# A nanobody against a PadR-family regulator

The binder covers a surface built from helices, strands and loops, where exposed aromatic side chains lie among charged ones. The target is a bacterial transcription regulator containing a PadR N-terminal domain, and the binder is a 113-residue nanobody.

Target sequence: MKLLSRQEEMLLIAVWRLQHDAYGVKIRELLKELTGKEWAFGAIFTMLDRLVQKELLTSYLTDPTPERGGRSKRIYQLRKDGKQALIEIQQVQKSLWDGLEGLSLEKN

Starting binder: EVQLVESGGGVVQPGGSLRLSCVASRINFRGSLFAWYRQTPGNQRDWLATILDDGSTDYADSVKGRFTVSRDNAKNTVYLQMNSLRPEDTALYYCRDEVTLYWGQGTLVTVSS

Backbone model:
């Protein structure tokens, strides 16, 4: 299993969920929505850099439209290894959570 | 080709102030996001501050309240105002365009008595 931090795992998930719209500002917005917490842009961009360096992500620039207001964005995408890492993490999480059957504040 | 040129580094005493500039060329400046980083020898670059295209800002805890990032879209320039400088702020300071991923060459800041 590839060792990822919990934040790196969440960032891979956010990139997957955003599909072709996964740029820095949108990733931050989705992470805030999903976690209820503010994420520093520095943390996001630093982790994106690391995940690209680890070949779990790739990125490309969009072409600006010829129309006024069109702007280039840097779009991130999962590479094959990034998808495999999420699949493996999900399998481990499922196995770990199966052991929590009966967990209750009212039970000892 | 995108170019980012930092300037304004120098030697300053603890408690002093410096203003760094980052002039960008051959870029859609108004549509881009910029950040400042710094690096000490043997270490990775540390993020300090980001400024978005709408002017909103974000800071690392280590510099919040002491550093202010700003931009002047008419001059294609990003600034880092550094106040209450400490010896641990000694580093090579870089600006980066977070859309194109281009780095500047860096400007050296030394804080010593």
């Amino acid at each position: 299993m590839k060792l990822l931090s919990r934040q790196e795992e969440m960032l891979l998930i956010a990139v997957w969920r955003l599909q072709h719209d996964a740029y820095g500002v949108k990733i931050r917005e989705l992470l805030k929505e999903l976690t209820g917490k503010e994420w520093a842009f520095g943390a996001i961009f630093t982790m994106l850099d690391r995940l690209v360096q680890k070949e779990l992500l790739t990125s490309y620039l969009t072409d600006p439209t010829p129309e006024r207001g069109g702007r280039s964005k840097r779009i991130y995408q999962l590479r094959k290894d990034g998808k495999q890492a999420l699949i493996e993490i999900q399998q481990v999480q499922k196995s770990l959570w199966d052991g929590l059957e009966g967990l209750s504040l009212e039970k000892n | 080709e995108v170019q980012l040129v930092e300037s304004g580094g120098g030697v300053v005493q603890p408690g002093g102030s410096l203003r760094l500039s980052c002039v960008a060329s051959r870029i859609n400046f108004r549509g881009s996001l910029f950040a400042w980083y710094r690096q000490t020898p043997g270490n990775q670059r540390d993020w300090l501050a980001t400024i978005l295209d709408d002017g909103s800002t974000d800071y690392a805890d280590s510099v919040k309240g002491r550093f202010t990032v700003s931009r002047d879209n008419a001059k294609n320039t990003v600034y880092l105002q550094m106040n209450s400088l400490r010896p641990e702020d000694t580093a090579l300071y870089y600006c980066r365009d977070e859309v194109t991923l281009y780095w500047g060459q860096g400007t050296l800041v030394t804080v010593s008595s």

All structures and binding effects here come from computation, not measurement. Numbering is sequential along each chain, with no antibody scheme. Target residues are always marked as such; the rest are the binder's.

At the start, which is the first running best, W47, T50, L52 and D58 gather around target A40, F41 and G42. In CDR3, R96 pairs with target D49, E98 rests on target F45, and residues 99 to 101 follow target S72 to R74.

## Round 1: L52→W/E98→L

What happens to binding when the binder carries L52→W/E98→L?

Result: Predicted binding deteriorates sharply. L52 originally lies against target F41, and E98 against target F45. The variant has no reliable pose. Tryptophan may crowd the site, but either change could be responsible.

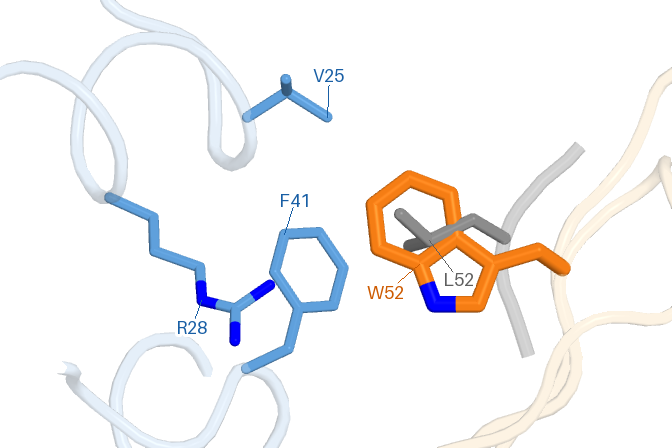
L52→W near target V25, R28 and F41, with the old side chain gray, the new one orange and target residues blue. Here and below, any dashes link polar atoms that lie close in one sampled model; a bond that most other predictions lack is treated as absent in the text.

## Round 2: R30→Y/G31→I

Is complex formation favored or disfavored by R30→Y/G31→I?

Result: Strongly disfavored, in the prediction. In CDR1, R30 has no steady contact and G31 only grazes target R71. The variant cannot be placed with confidence, a loss these sparse contacts do not explain.

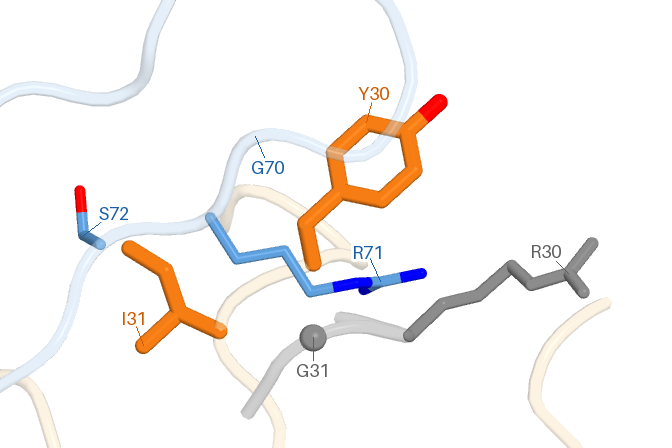
R30→Y/G31→I laid onto the earlier pose, near target G70, R71 and S72.

## Round 3: E98→Y/L101→W

Is E98→Y/L101→W an upgrade?

Result: No, a large predicted downgrade. Aromatic rings replace the side chains touching target F45 and R74, and no dependable pose emerges. The added bulk may be hard to accommodate.

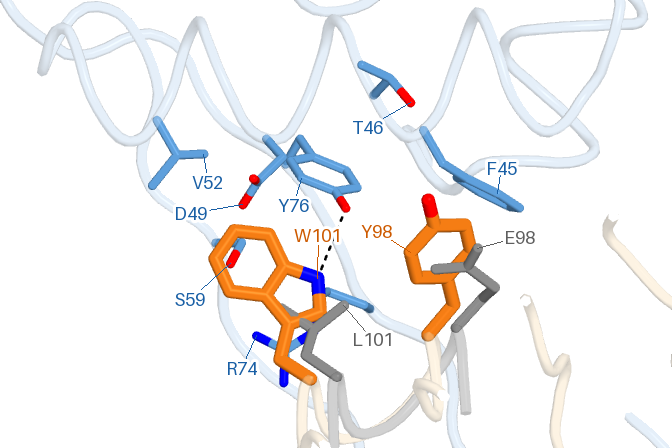
E98→Y/L101→W near target F45, D49, R74 and Y76.

## Round 4: V99→D/T100→G

Would V99→D/T100→G be expected to raise or lower binding?

Result: Raise it, most likely. D99 keeps valine's backbone hydrogen bond to target R74, while its close contacts move from target S72 and K73 to target K73 and R74. G100 gives up threonine's backbone bond to target R74. An acid plausibly suits these basic neighbors, though neither change is tested alone. Both enter the running best.

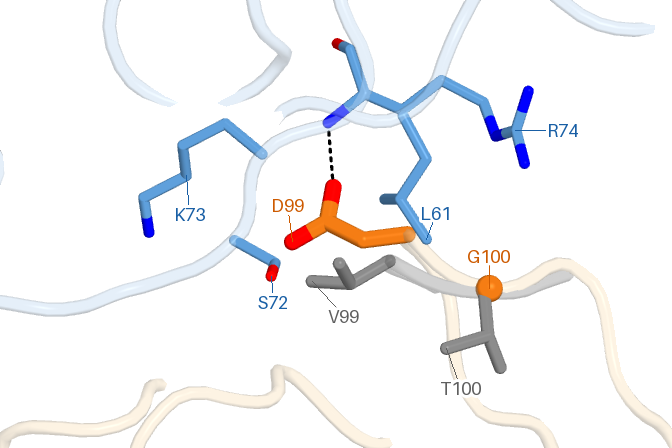
V99→D/T100→G beside target L61, S72, K73 and R74.

## Round 5: N28→F/L52→V

Is the N28→F/L52→V variant worse at binding than the running best?

Result: No, it is predicted to be better. F28 loses asparagine's faint contact with target G70 and S72, while V52, like leucine, sits against target V25 and F41. Nearby, R30 and S32 gain hydrogen bonds to the backbone of target S72, suggesting that CDR1 settles more closely. Both changes are carried forward.

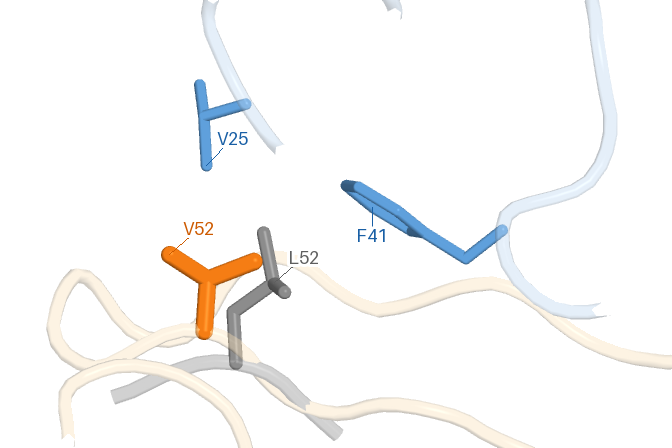
L52→V beside target V25 and F41.

## Round 6: D99→N/G100→T

By your best estimate, does D99→N/G100→T strengthen, weaken or preserve binding?

Result: Weakens, by this computed estimate. Neutral N99 keeps the backbone bond to target R74 but loses aspartate's additional bond there and its fit against target S72 and K73. T100, like glycine, only brushes target L61 and R74. The CDR1 bonds to target S72 also disappear.

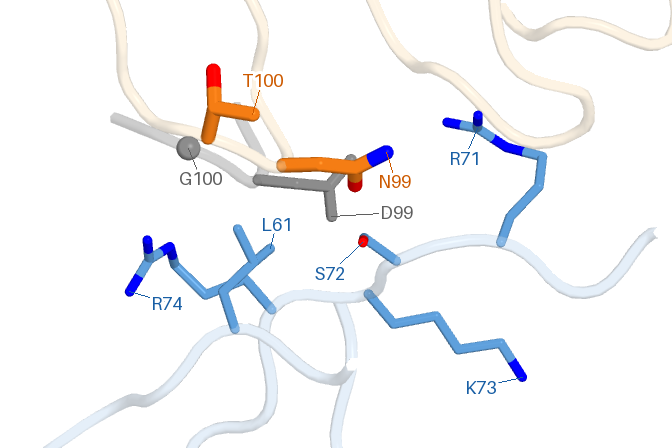
D99→N/G100→T near target L61, S72, K73 and R74.

## Round 7: F29→I/D53→G

What does F29→I/D53→G do to binding?

Result: Binding is predicted to deteriorate. Position 29 has no steady contact either way, but G53 loses aspartate's contact with target R71. The pose shifts and CDR1 releases target S72. F29 might support the loop from within.

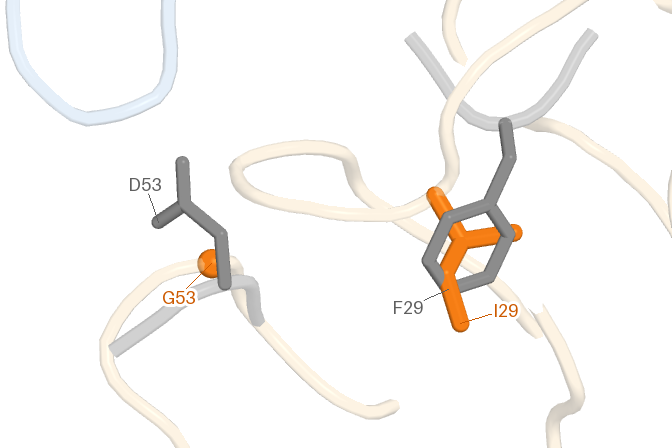
F29→I/D53→G, with the old binder laid onto the new pose and no target residue close enough to draw.

## Round 8: R30→D/L101→D

Does R30→D/L101→D favor or disfavor the complex?

Result: It heavily disfavors the modelled complex. R30 bonds to target S72 through its backbone and L101 leans on target R74; with aspartates there, no trustworthy pose remains. Adding acids near a basic stretch is apparently not enough.

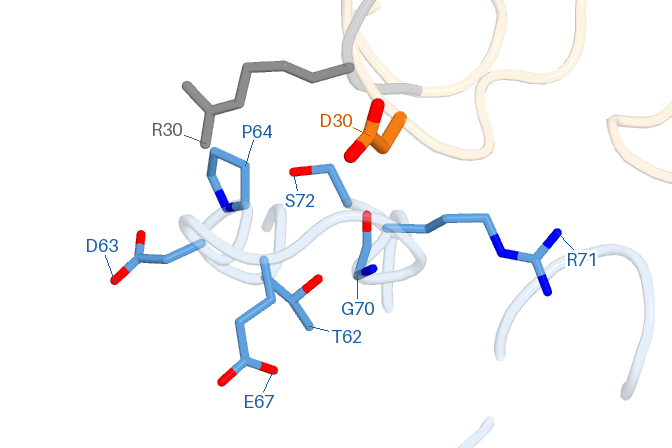
R30→D near target D63, E67, R71 and S72.

## Round 9: R30→Q/G31→P

Does R30→Q/G31→P count as an upgrade?

Result: No, a predicted downgrade. Q30 keeps the backbone bond to target S72 and adds a hydrogen bond to target R71, while P31 stays as peripheral as glycine. Target R71 also gains a salt bridge from D53 but loses its hydrogen bond with N73. The contacts do not clearly explain the decline.

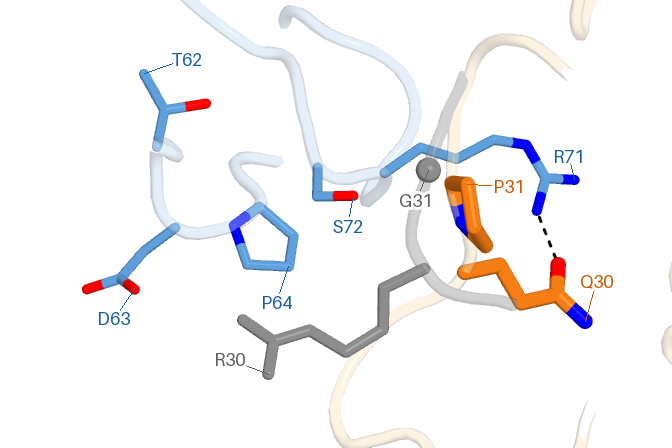
R30→Q/G31→P near target R71 and S72.

## Round 10: D58→Y/L101→W

Should D58→Y/L101→W raise or lower binding?

Result: Lower it, the prediction says. Y58 still touches target R28 and F41, but without aspartate's salt bridge to the former or hydrogen bond to the latter's backbone. W101 reaches target Y76 as well as R74, while V52 loses target F41 and S32 loses a bond to target S72. Extra aromatic surface seems a poor exchange for polar anchors.

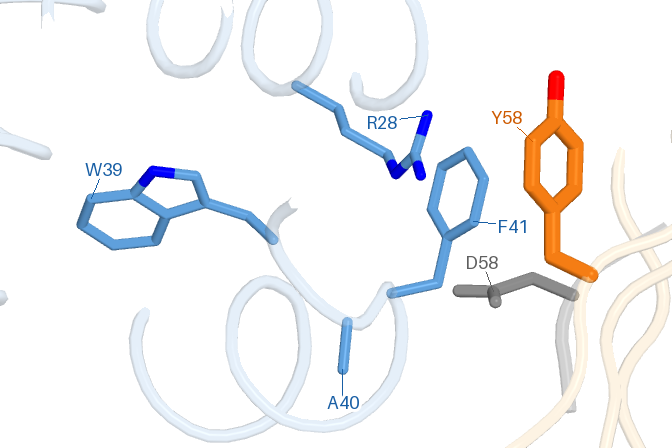
D58→Y near target R28, W39, A40 and F41.

## Round 11: R30→K/S32→T

Does the R30→K/S32→T variant bind worse than the running best?

Result: No, it is predicted to be about equivalent. Lysine keeps the charge and threonine the hydroxyl, and their bonds to target S72 persist. L33 gains contact with target F41, without evident benefit. The running best stays.

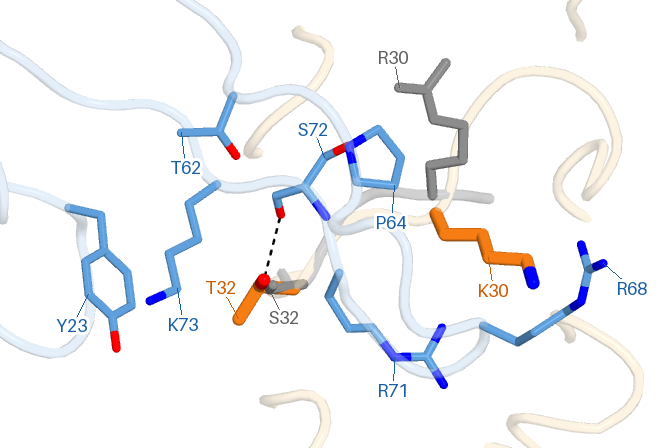
R30→K/S32→T near target R71, S72 and K73.

## Round 12: D99→E/L101→W

What is your estimate for D99→E/L101→W: stronger, weaker or preserved binding?

Result: Weaker, as computed. E99 retains target K73 and the backbone bond to target R74, but loses the additional bond there and contact with target S72. W101 adds target V52 to its contact with target R74. G31 gains a bond to target R71, yet CDR1's bonds to target S72 vanish. Length may matter at 99 as well as charge, though tryptophan could share the blame.

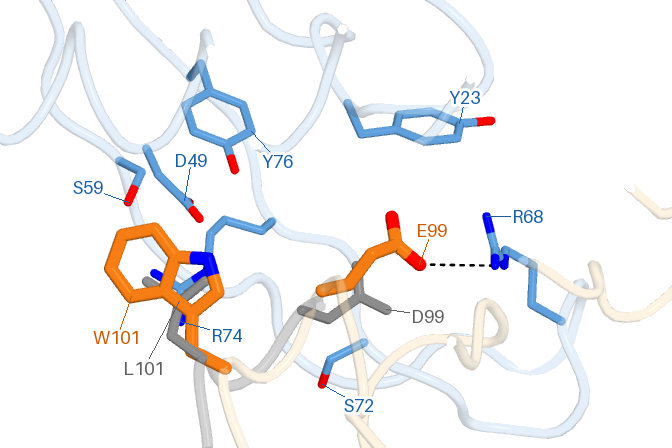
D99→E/L101→W near target S72, R74 and Y76.

## Round 13: G31→L/G100→D

How does binding respond to G31→L/G100→D?

Result: Predicted binding falls steeply. L31 presses against target R71, which glycine only skims, and D100 remains marginal to target L61 and R74. CDR1 loses its bonds to target S72. Either glycine may allow a backbone shape that other residues resist.

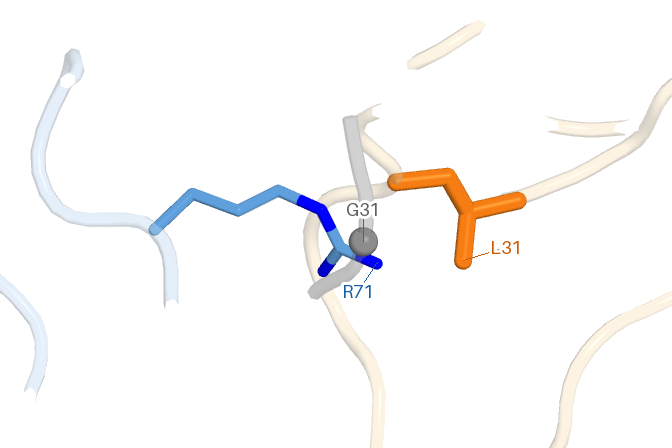
G31→L near target R71, with the old binder laid onto the new pose.

## Round 14: L33→Y/V52→M

Is association favored or disfavored by L33→Y/V52→M?

Result: Greatly disfavored, according to the model. L33 spans target V25 and F45, and V52 spans target V25 and F41. Y33 keeps only target V25, and M52 only target F41. The larger side chains seem to fit this hydrophobic patch less well.

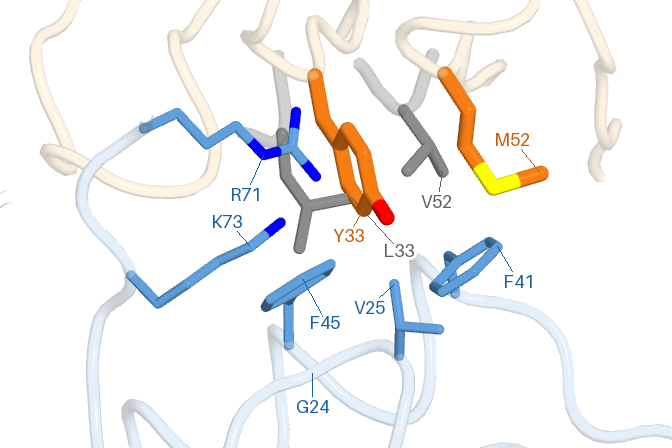
L33→Y/V52→M near target V25, F41 and F45.

## Round 15: L33→Y/D99→P

Would L33→Y/D99→P be an upgrade?

Result: No, a major predicted downgrade. Y33 now holds target F45 but loses target V25. Of aspartate's contacts, P99 retains only a backbone bond to target R74. The pose moves and CDR1's bonds to target S72 break, so both regions appear disturbed.

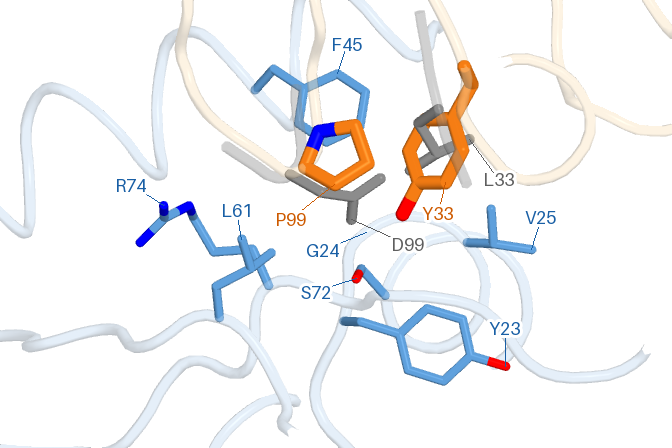
L33→Y/D99→P near target V25, F45, S72 and R74.

## Round 16: L33→F/R96→K

Is L33→F/R96→K expected to raise or lower binding?

Result: Lower it greatly, most likely. F33 adds target G24 and F41 to leucine's contacts, and K96 keeps the salt bridge to target D49. However, E98 comes close to that same acid, W47 loses target F41, V52 loses target V25, and S32 loses a bond to target S72. The ring may gain contacts at its neighbors' expense, or lysine may offset the acids less well.

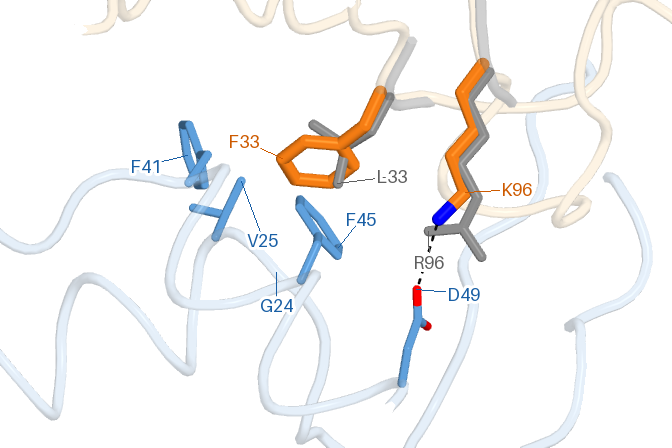
L33→F/R96→K near target V25, F41, F45 and D49.

## What this target wants from a binder

The best design overall comes from round 5 and carries N28→F/L52→V/V99→D/T100→G. It is predicted to bind better than the start, with a confidently modelled interface.

Final binder: EVQLVESGGGVVQPGGSLRLSCVASRIFFRGSLFAWYRQTPGNQRDWLATIVDDGSTDYADSVKGRFTVSRDNAKNTVYLQMNSLRPEDTALYYCRDEDGLYWGQGTLVTVSS

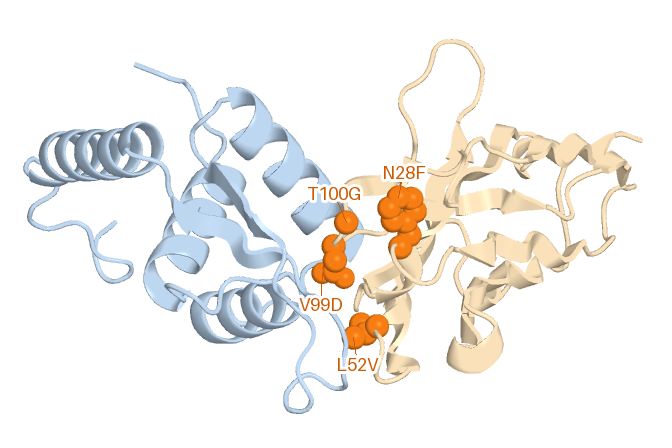
The final complex, with the target pale blue, the binder pale orange and the changed side chains as orange spheres.

The predictions favor compact aliphatic side chains, L33 and V52, on the patch formed by target V25, F41 and F45, supported by W47, T50 and E98. Around it, they favor complementary charges: D58 for target R28 and R96 for target D49.

Along target R71 to R74, they favor backbone hydrogen bonds from positions 30, 32 and 99, with a short acid at 99, leucine at 101 and glycine at 31 and 100. Lysine at 30 with threonine at 32 is tolerated.

The changes to avoid appear to be aromatic rings at 33, 58, 98 or 101, larger residues at 52, and replacement of D99. Because every change is tested in a pair, these individual preferences remain inferences.